Client: The target is an HPr family phosphocarrier protein from Dorea.

Target sequence: MIKMNVKFETPEQLVEFSRMCQKVEADTLIEDTAHKLIIDGKSVMGMMTVTLNQKMIFVVDVSDAEEVVHTFEKFRTEEAVQKQNLG

Starting minibinder sequence: NNSNSPNKTLRLGVEVVENEKGEPQVDFYLSPEEGESTEEDAREIFEKISEAYKKFGLELVDLEITVNAFEVDGIQYSVIRAILKPLEEQQQ

Predicted structure:
């Protein structure tokens, strides 16, 4: 199981994220802690309920965390900070 | 009372089916991690979902809420049911 911080900036990203989740065999969940909701990432209609520009927790129950992290990197928020070497 | 559920997390499931009139009906399944949902909880979630769907040009009408509609493994599920329609705009 892995957890990574993600954020969605546009409605189109929500749909794209869901379509990518549908290609993953494992369960994919979004934990919207501000709304107290757990949403199935494979559900496009469910992901459409997500608030934009808000940090959320992406949860995937897989043994190969590296592949999932790379596949979903474009939505990751913490990875962007480390890559920029903030000074 | 309401003071006992401030941190309750709800799992949201969504299913779309075609009703007898050929209209897309959306069922939102709500299940708490513990305890039960109330009608007030469901209405609050419906309002958030309705507002979120407007970003996609959609609206939800003909709201029907069924609290405690079914149980699976000791977890009570409530259902928010509505009809999905394009958001109405002025004709041009």
């Amino acid at each position: 199981m892995i957890k990574m911080n993600v954020k969605f900036e546009t409605p189109e990203q929500l749909v794209e994220f869901s379509r990518m989740c549908q290609k993953v065999e494992a369960d994919t969940l979004i934990e919207d802690t501000a709304h107290k909701l757990i949403i199935d990432g494979k559900s496009v209609m469910g992901m459409m309920t997500v608030t934009l520009n808000q940090k959320m927790i992406f949860v995937v129950d897989v043994s190969d965390a590296e592949e999932v992290v790379h596949t979903f990197e474009k939505f990751r928020t913490e990875e962007a900070v480390q890559k920029q070497n903030l000074g | 009372n309401n003071s006992n559920s401030p941190n309750k997390t709800l799992r949201l499931g969504v299913e779309v089916v075609e009703n007898e009139k050929g209209e897309p009906q959306v069922d939102f399944y709500l299940s708490p991690e513990e305890g039960e949902s109330t009608e007030e909880d469901a209405r609050e979630i419906f309002e958030k979902i309705s507002e979120a769907y407007k970003k996609f040009g959609l609206e939800l009408v003909d709201l029907e809420i069924t609290v405690n509609a079914f149980e699976v493994d000791g977890i009570q599920y409530s259902v928010i049911r509505a009809i999905l329609k394009p958001l109405e705009e002025q004709q041009q």

Consultant: Every structure and outcome here is a computed prediction, with no laboratory measurement behind it.

Client: The first candidate is L12A. On the binder's first strand, Leu12 forms a backbone hydrogen bond with target Ile38 and rests against target Thr49. What is the expected affinity change?

Consultant: A decrease. Ala12 keeps the backbone bond but loses Thr49, probably because a methyl group cannot reach that far. Binder Val14 gains contact with target Gly46, without making up the loss. The starting design remains the template, meaning the best design so far, on which each candidate is built.

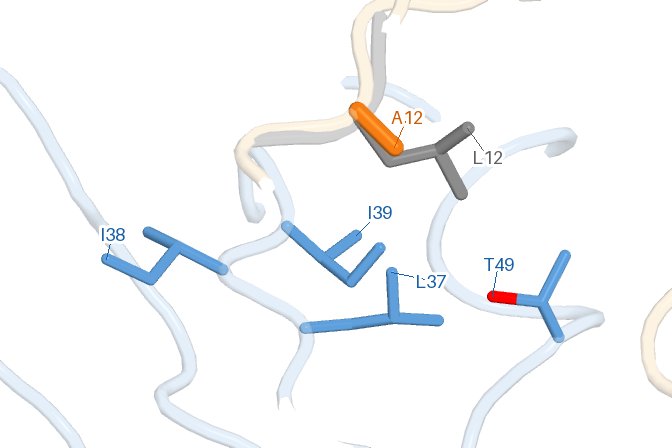
L12A beside target Ile38 and Thr49, with the old side chain in gray, the new one in orange and target residues in blue. Each close-up shows one of several predicted models, with close polar atoms joined by dashes; some don't hold up in repeat predictions, and the text doesn't count them.

Client: How does L12H, replacing that same leucine next to target Thr49, look for binding?

Consultant: Very poor; predicted binding deteriorates sharply. No reliable bound arrangement emerges, so I can only infer that a polar ring suits this spot badly. Leu12 stays.

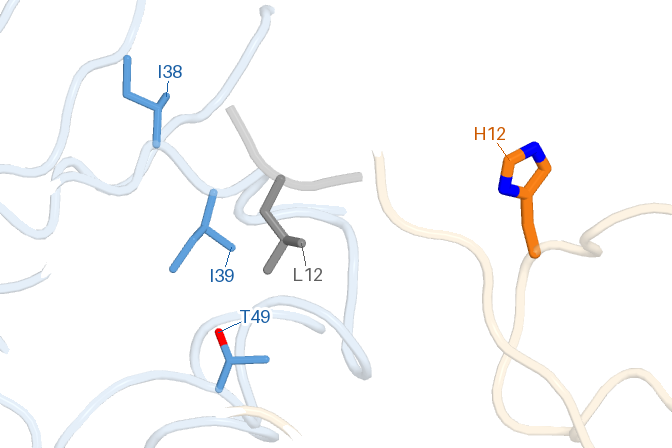
L12H laid onto the template's pose, near target Ile38, Ile39 and Thr49.

Client: Tyr53, on the binder's first helix, touches target Met45, Met48 and Thr49 and hydrogen-bonds to the Met45 backbone. Briefly: Y53M and binding?

Consultant: It is predicted to impair it severely. Met53 touches all three residues, and binder Val14 picks up target Gly46, but the hydrogen bond is gone. Hydrophobic contact alone seems insufficient, so Tyr53 stays.

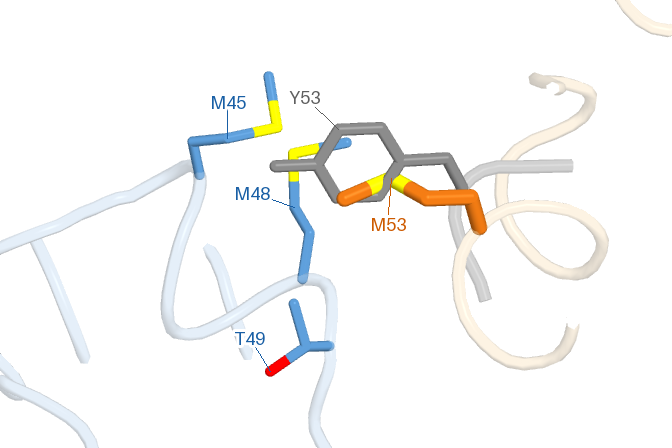
Y53M beside target Met45, Met48 and Thr49.

Client: Val14, on the binder's first strand, lies against target Met45. What is the expected affinity change for V14R?

Consultant: A large decrease, so the template keeps valine. The candidate has no dependable placement on the target. A long, charged side chain is probably hard to accommodate where a small hydrophobic one sits.

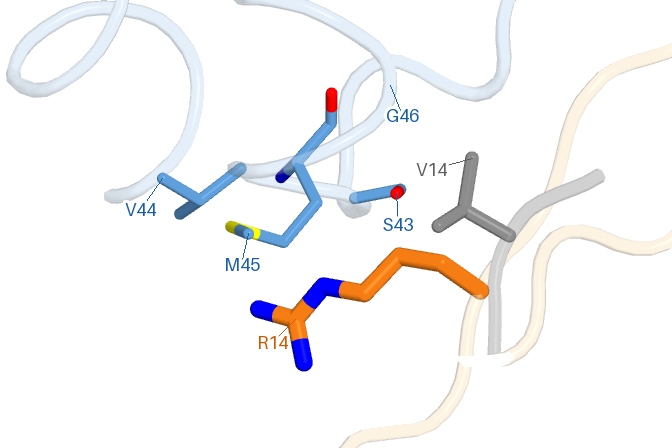
V14R near target Ser43, Val44, Met45 and Gly46.

Client: And how does V14T look, at that same contact with target Met45?

Consultant: Unremarkable, with predicted binding about unchanged. Thr14 still touches Met45 and adds a hydrogen bond to target Ser43. Threonine is shaped much like valine, and its new bond may only repay the cost of taking its hydroxyl out of water. It is not carried forward.

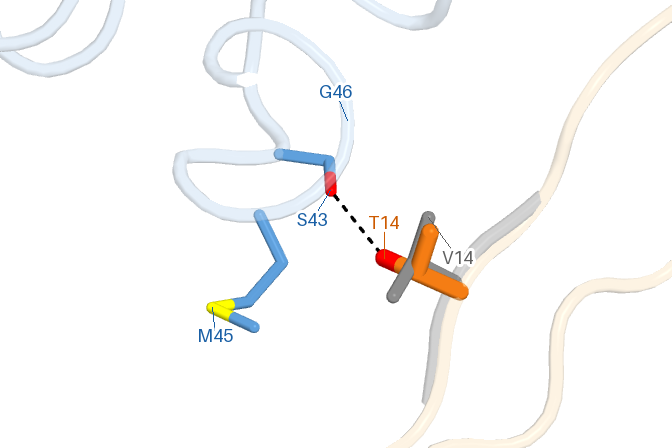
V14T beside target Ser43, Met45 and Gly46.

Client: Binder Arg11, also on the first strand, leans on target Ile38. Briefly: R11L and binding?

Consultant: It impairs modelled binding greatly. Leu11 makes a backbone hydrogen bond with Ile38 and lies against target Ile39 instead. That suggests the paired strands shift into a less favorable alignment. Arg11 stays.

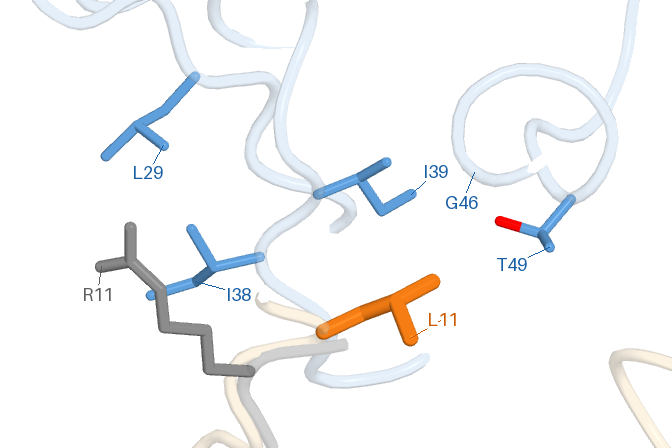
R11L with target Leu29, Ile38, Ile39 and Thr49.

Client: Leu84, on the binder's sixth strand, only grazes target Met45. What affinity change is expected for L84V?

Consultant: None to speak of. Val84 has no consistent contact with the target, and the original touch was probably too slight to matter. The template is unchanged.

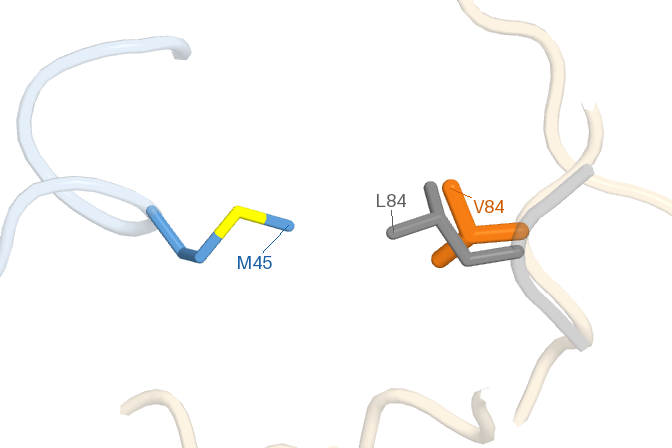
L84V near target Met45.

Client: Ala52, on the binder's first helix, sits against target Thr49. How does A52K look for binding?

Consultant: Very poor; predicted binding falls steeply, and no trustworthy complex emerges. Alanine likely lets the helix approach the target closely, leaving little room for a long, charged lysine. Ala52 stays.

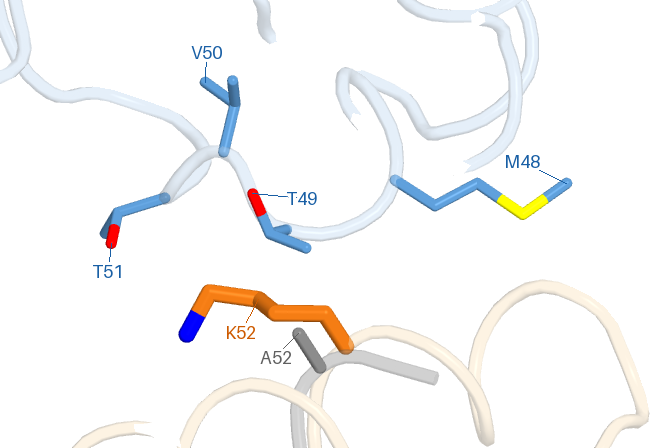
A52K near target Met48, Thr49, Val50 and Thr51.

Client: Pro6, in a binder loop, brushes target Lys36. Briefly: P6E and binding?

Consultant: Essentially no predicted effect. Glutamate could in principle pair with that lysine, but Glu6 makes no lasting target contact. Binder Val14 gains target Gly46 without evident benefit, and the template keeps Pro6.

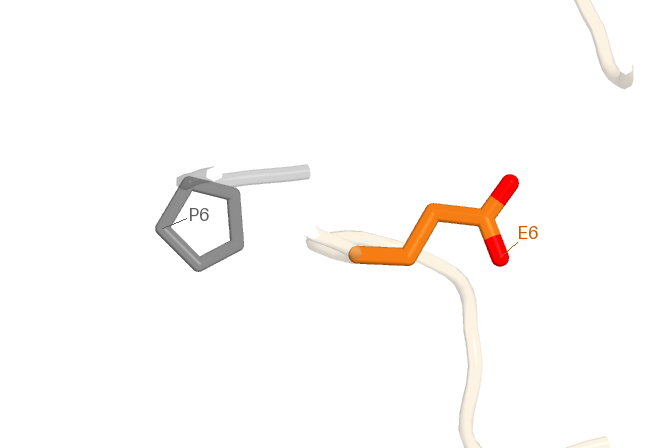
P6E with the old binder laid onto the new pose and no target residue close enough to draw.

Client: Back to binder Tyr53, which touches target Met45, Met48 and Thr49 and bonds to the Met45 backbone. What is the expected affinity change for Y53L?

Consultant: A decrease. Leu53 retains only Met48. It has no hydroxyl for the hydrogen bond and seems too short to span the patch, so tyrosine stays.

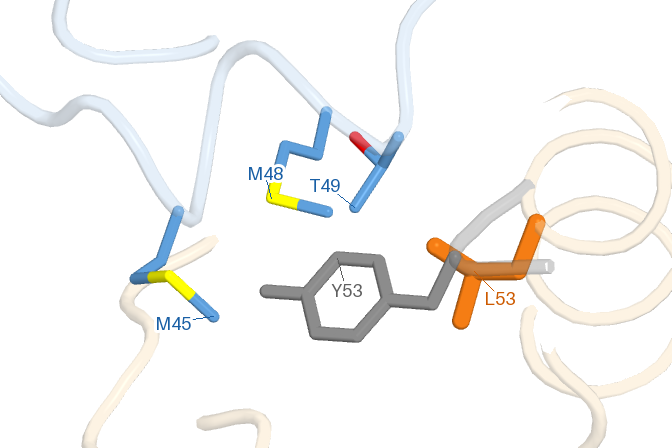
Y53L beside target Met45, Met48 and Thr49.

Client: Leu10, on the binder's first strand, makes backbone hydrogen bonds with target Lys36 and Ile38. How does L10F look for binding?

Consultant: Promising: predicted binding improves, and this candidate becomes the template. Phe10 keeps the same backbone bonds. Elsewhere, binder Glu33 now meets target Ile38, and binder Lys48 hydrogen-bonds to the backbone of target His35. The contacts at position 10 do not explain the gain, though the ring may help indirectly by adjusting how the binder sits.

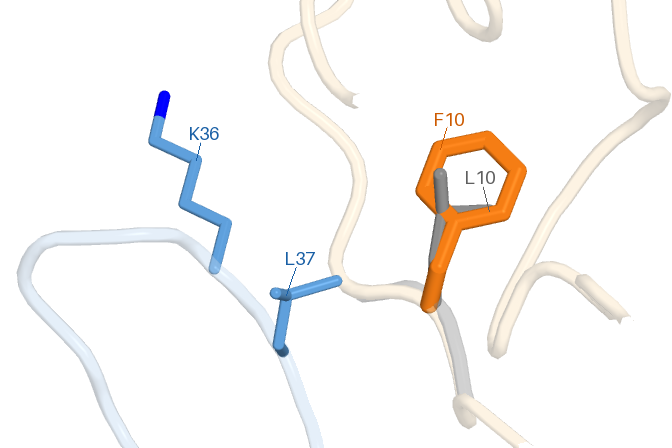
L10F beside target Lys36 and Leu37.

Client: On this template, what affinity change is expected for V14F, replacing the valine against target Met45?

Consultant: A large decrease. Phe14 touches target Met45, Gly46 and Thr49, while binder Thr9 gains target Leu37 and binder Val26 gains target Met45. However, binder Leu12 loses Thr49. The bulky ring apparently displaces useful packing, and the added contacts do not compensate. Val14 stays.

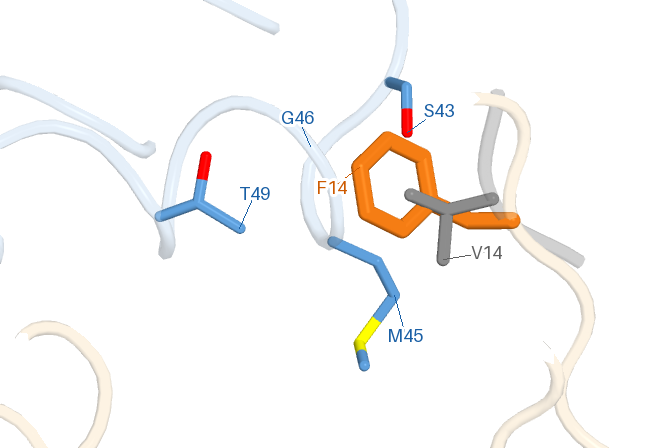
V14F with target Ser43, Met45, Gly46 and Thr49.

Client: Glu33, in a binder loop, rests on target Ile38. Briefly: E33Q and binding?

Consultant: No appreciable effect is predicted. Gln33 makes the same contact, which suggests that the negative charge matters little beside this hydrophobic residue. The template keeps Glu33.

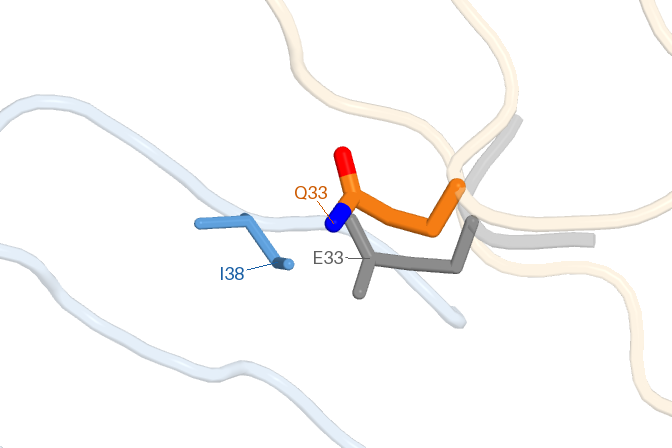
E33Q beside target Ile38.

Client: Binder Phe10 pairs through its backbone with target Lys36 and Ile38. How does F10H look?

Consultant: Unremarkable, with computed binding about level. His10 preserves those bonds. Since histidine roughly matches phenylalanine, which outperforms leucine, a flat ring may matter more here than hydrophobicity. Phe10 stays.

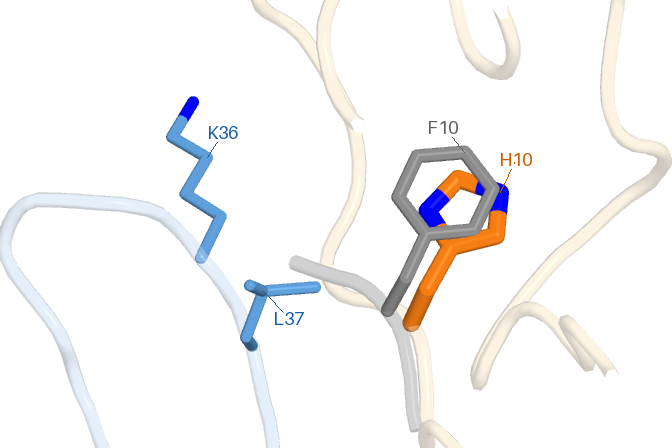
F10H beside target Lys36 and Leu37.

Client: What is the expected affinity change for Y53H, putting a different ring where the binder's tyrosine meets target Met45, Met48 and Thr49?

Consultant: A large decrease, so Tyr53 remains. His53 only skims Met48, and the hydrogen bond to the Met45 backbone disappears. Methionine, leucine and histidine all lose that bond, which points to its importance, although the contacts do not explain why leucine suffers least.

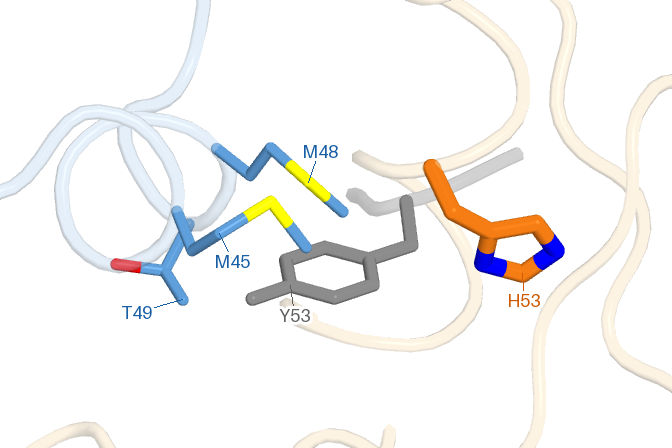
Y53H near target Met45, Met48 and Thr49.

Client: Phe56, on the binder's first helix, nestles against target Pro11, Leu14 and Met48. How does F56V look for binding?

Consultant: Poor; modelled binding deteriorates. Val56 keeps target Pro11 and Met48 but misses Leu14, and binder Lys48 loses its bond to the backbone of target His35. This hydrophobic patch probably needs the larger side chain to fill it. Phe56 stays.

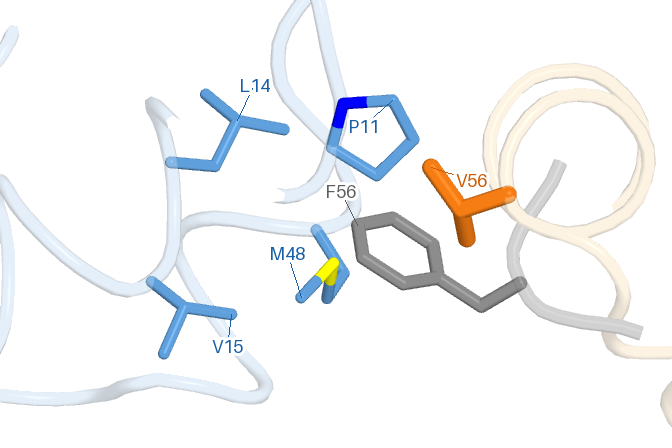
F56V with target Pro11, Leu14, Val15 and Met48.

Client: On the same helix, binder Lys48 touches target His35 and hydrogen-bonds to its backbone. Briefly: K48H and binding?

Consultant: It improves predicted binding, so the substitution joins L10F in the template. His48 lies against target His35, hydrogen-bonds to it, and also bonds to the backbone of target Thr49. With two ring nitrogens, histidine can plausibly bridge the target's loop and helix, and it has less flexibility to give up than lysine.

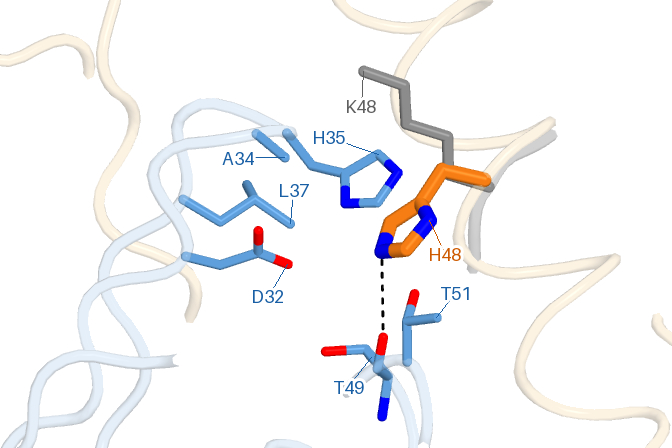
K48H with target Asp32, His35, Leu37 and Thr49.

Client: Returning to binder Arg11, against target Ile38, what affinity change is expected for R11H?

Consultant: None to speak of. His11 maintains the Ile38 contact, so arginine's length and positive charge appear dispensable. The template stays as it is.

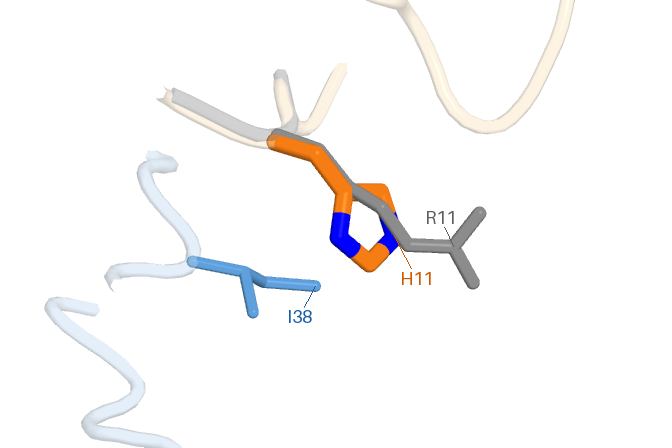
R11H beside target Ile38.

Client: How does R11W look, at that same contact with target Ile38?

Consultant: Unremarkable, with predicted binding much the same, so Arg11 is retained. Trp11 touches Ile38 and also reaches target Leu29, to no clear advantage. Arginine, histidine and tryptophan all rest on Ile38, whereas leucine moves to target Ile39. Preserving that arrangement seems to count for more than size.

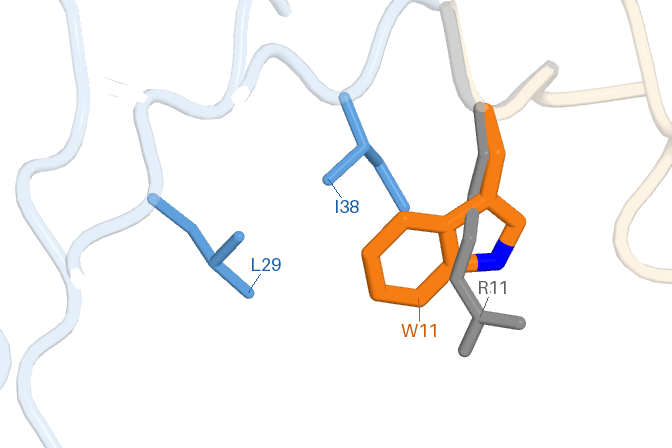
R11W beside target Leu29 and Ile38.

Client: Which design is best overall?

Consultant: The L10F+K48H candidate. It is predicted to bind far better than the starting design, and its interface is modelled with confidence.

Its sequence: NNSNSPNKTFRLGVEVVENEKGEPQVDFYLSPEEGESTEEDAREIFEHISEAYKKFGLELVDLEITVNAFEVDGIQYSVIRAILKPLEEQQQ

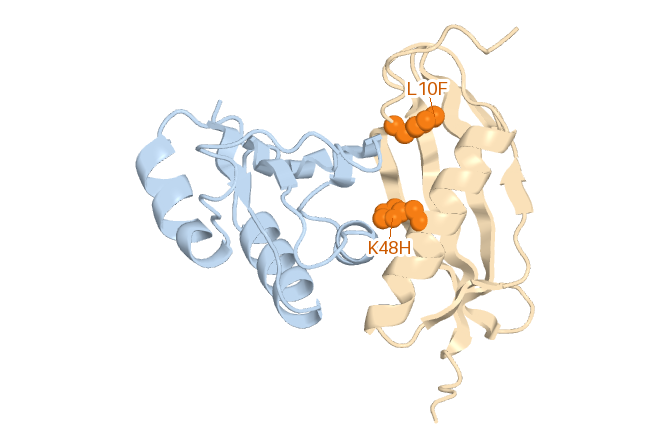
The whole final complex, with the target in pale blue, the binder in pale orange and the L10F+K48H side chains as orange spheres.

Client: What does this target want from a binder?

Consultant: The predictions favor a strand that pairs with the backbone of target Lys36 and Ile38, alongside a helix that covers target Met45, Met48 and Thr49.

On the binder's strand, they favor a ring at position 10, either phenylalanine or histidine, and leucine at 12 to reach target Thr49. Position 14 suits a small, branched side chain, valine or threonine, against target Met45. Position 11 accepts arginine, histidine or tryptophan resting on target Ile38.

On the binder's helix, they favor histidine at 48 to link target His35 and Thr49, and a small alanine at 52. Tyrosine at 53 supplies both packing and a hydrogen bond to the backbone of target Met45, while phenylalanine at 56 covers target Pro11, Leu14 and Met48. The substitutions tried at binder positions 6, 33 and 84 make little predicted difference.

The predictions argue against shrinking binder Leu12 or Phe56, replacing Tyr53, and putting leucine at 11 or histidine at 12. They also disfavor long or bulky side chains where the fit looks tight, such as arginine or phenylalanine at 14 and lysine at 52.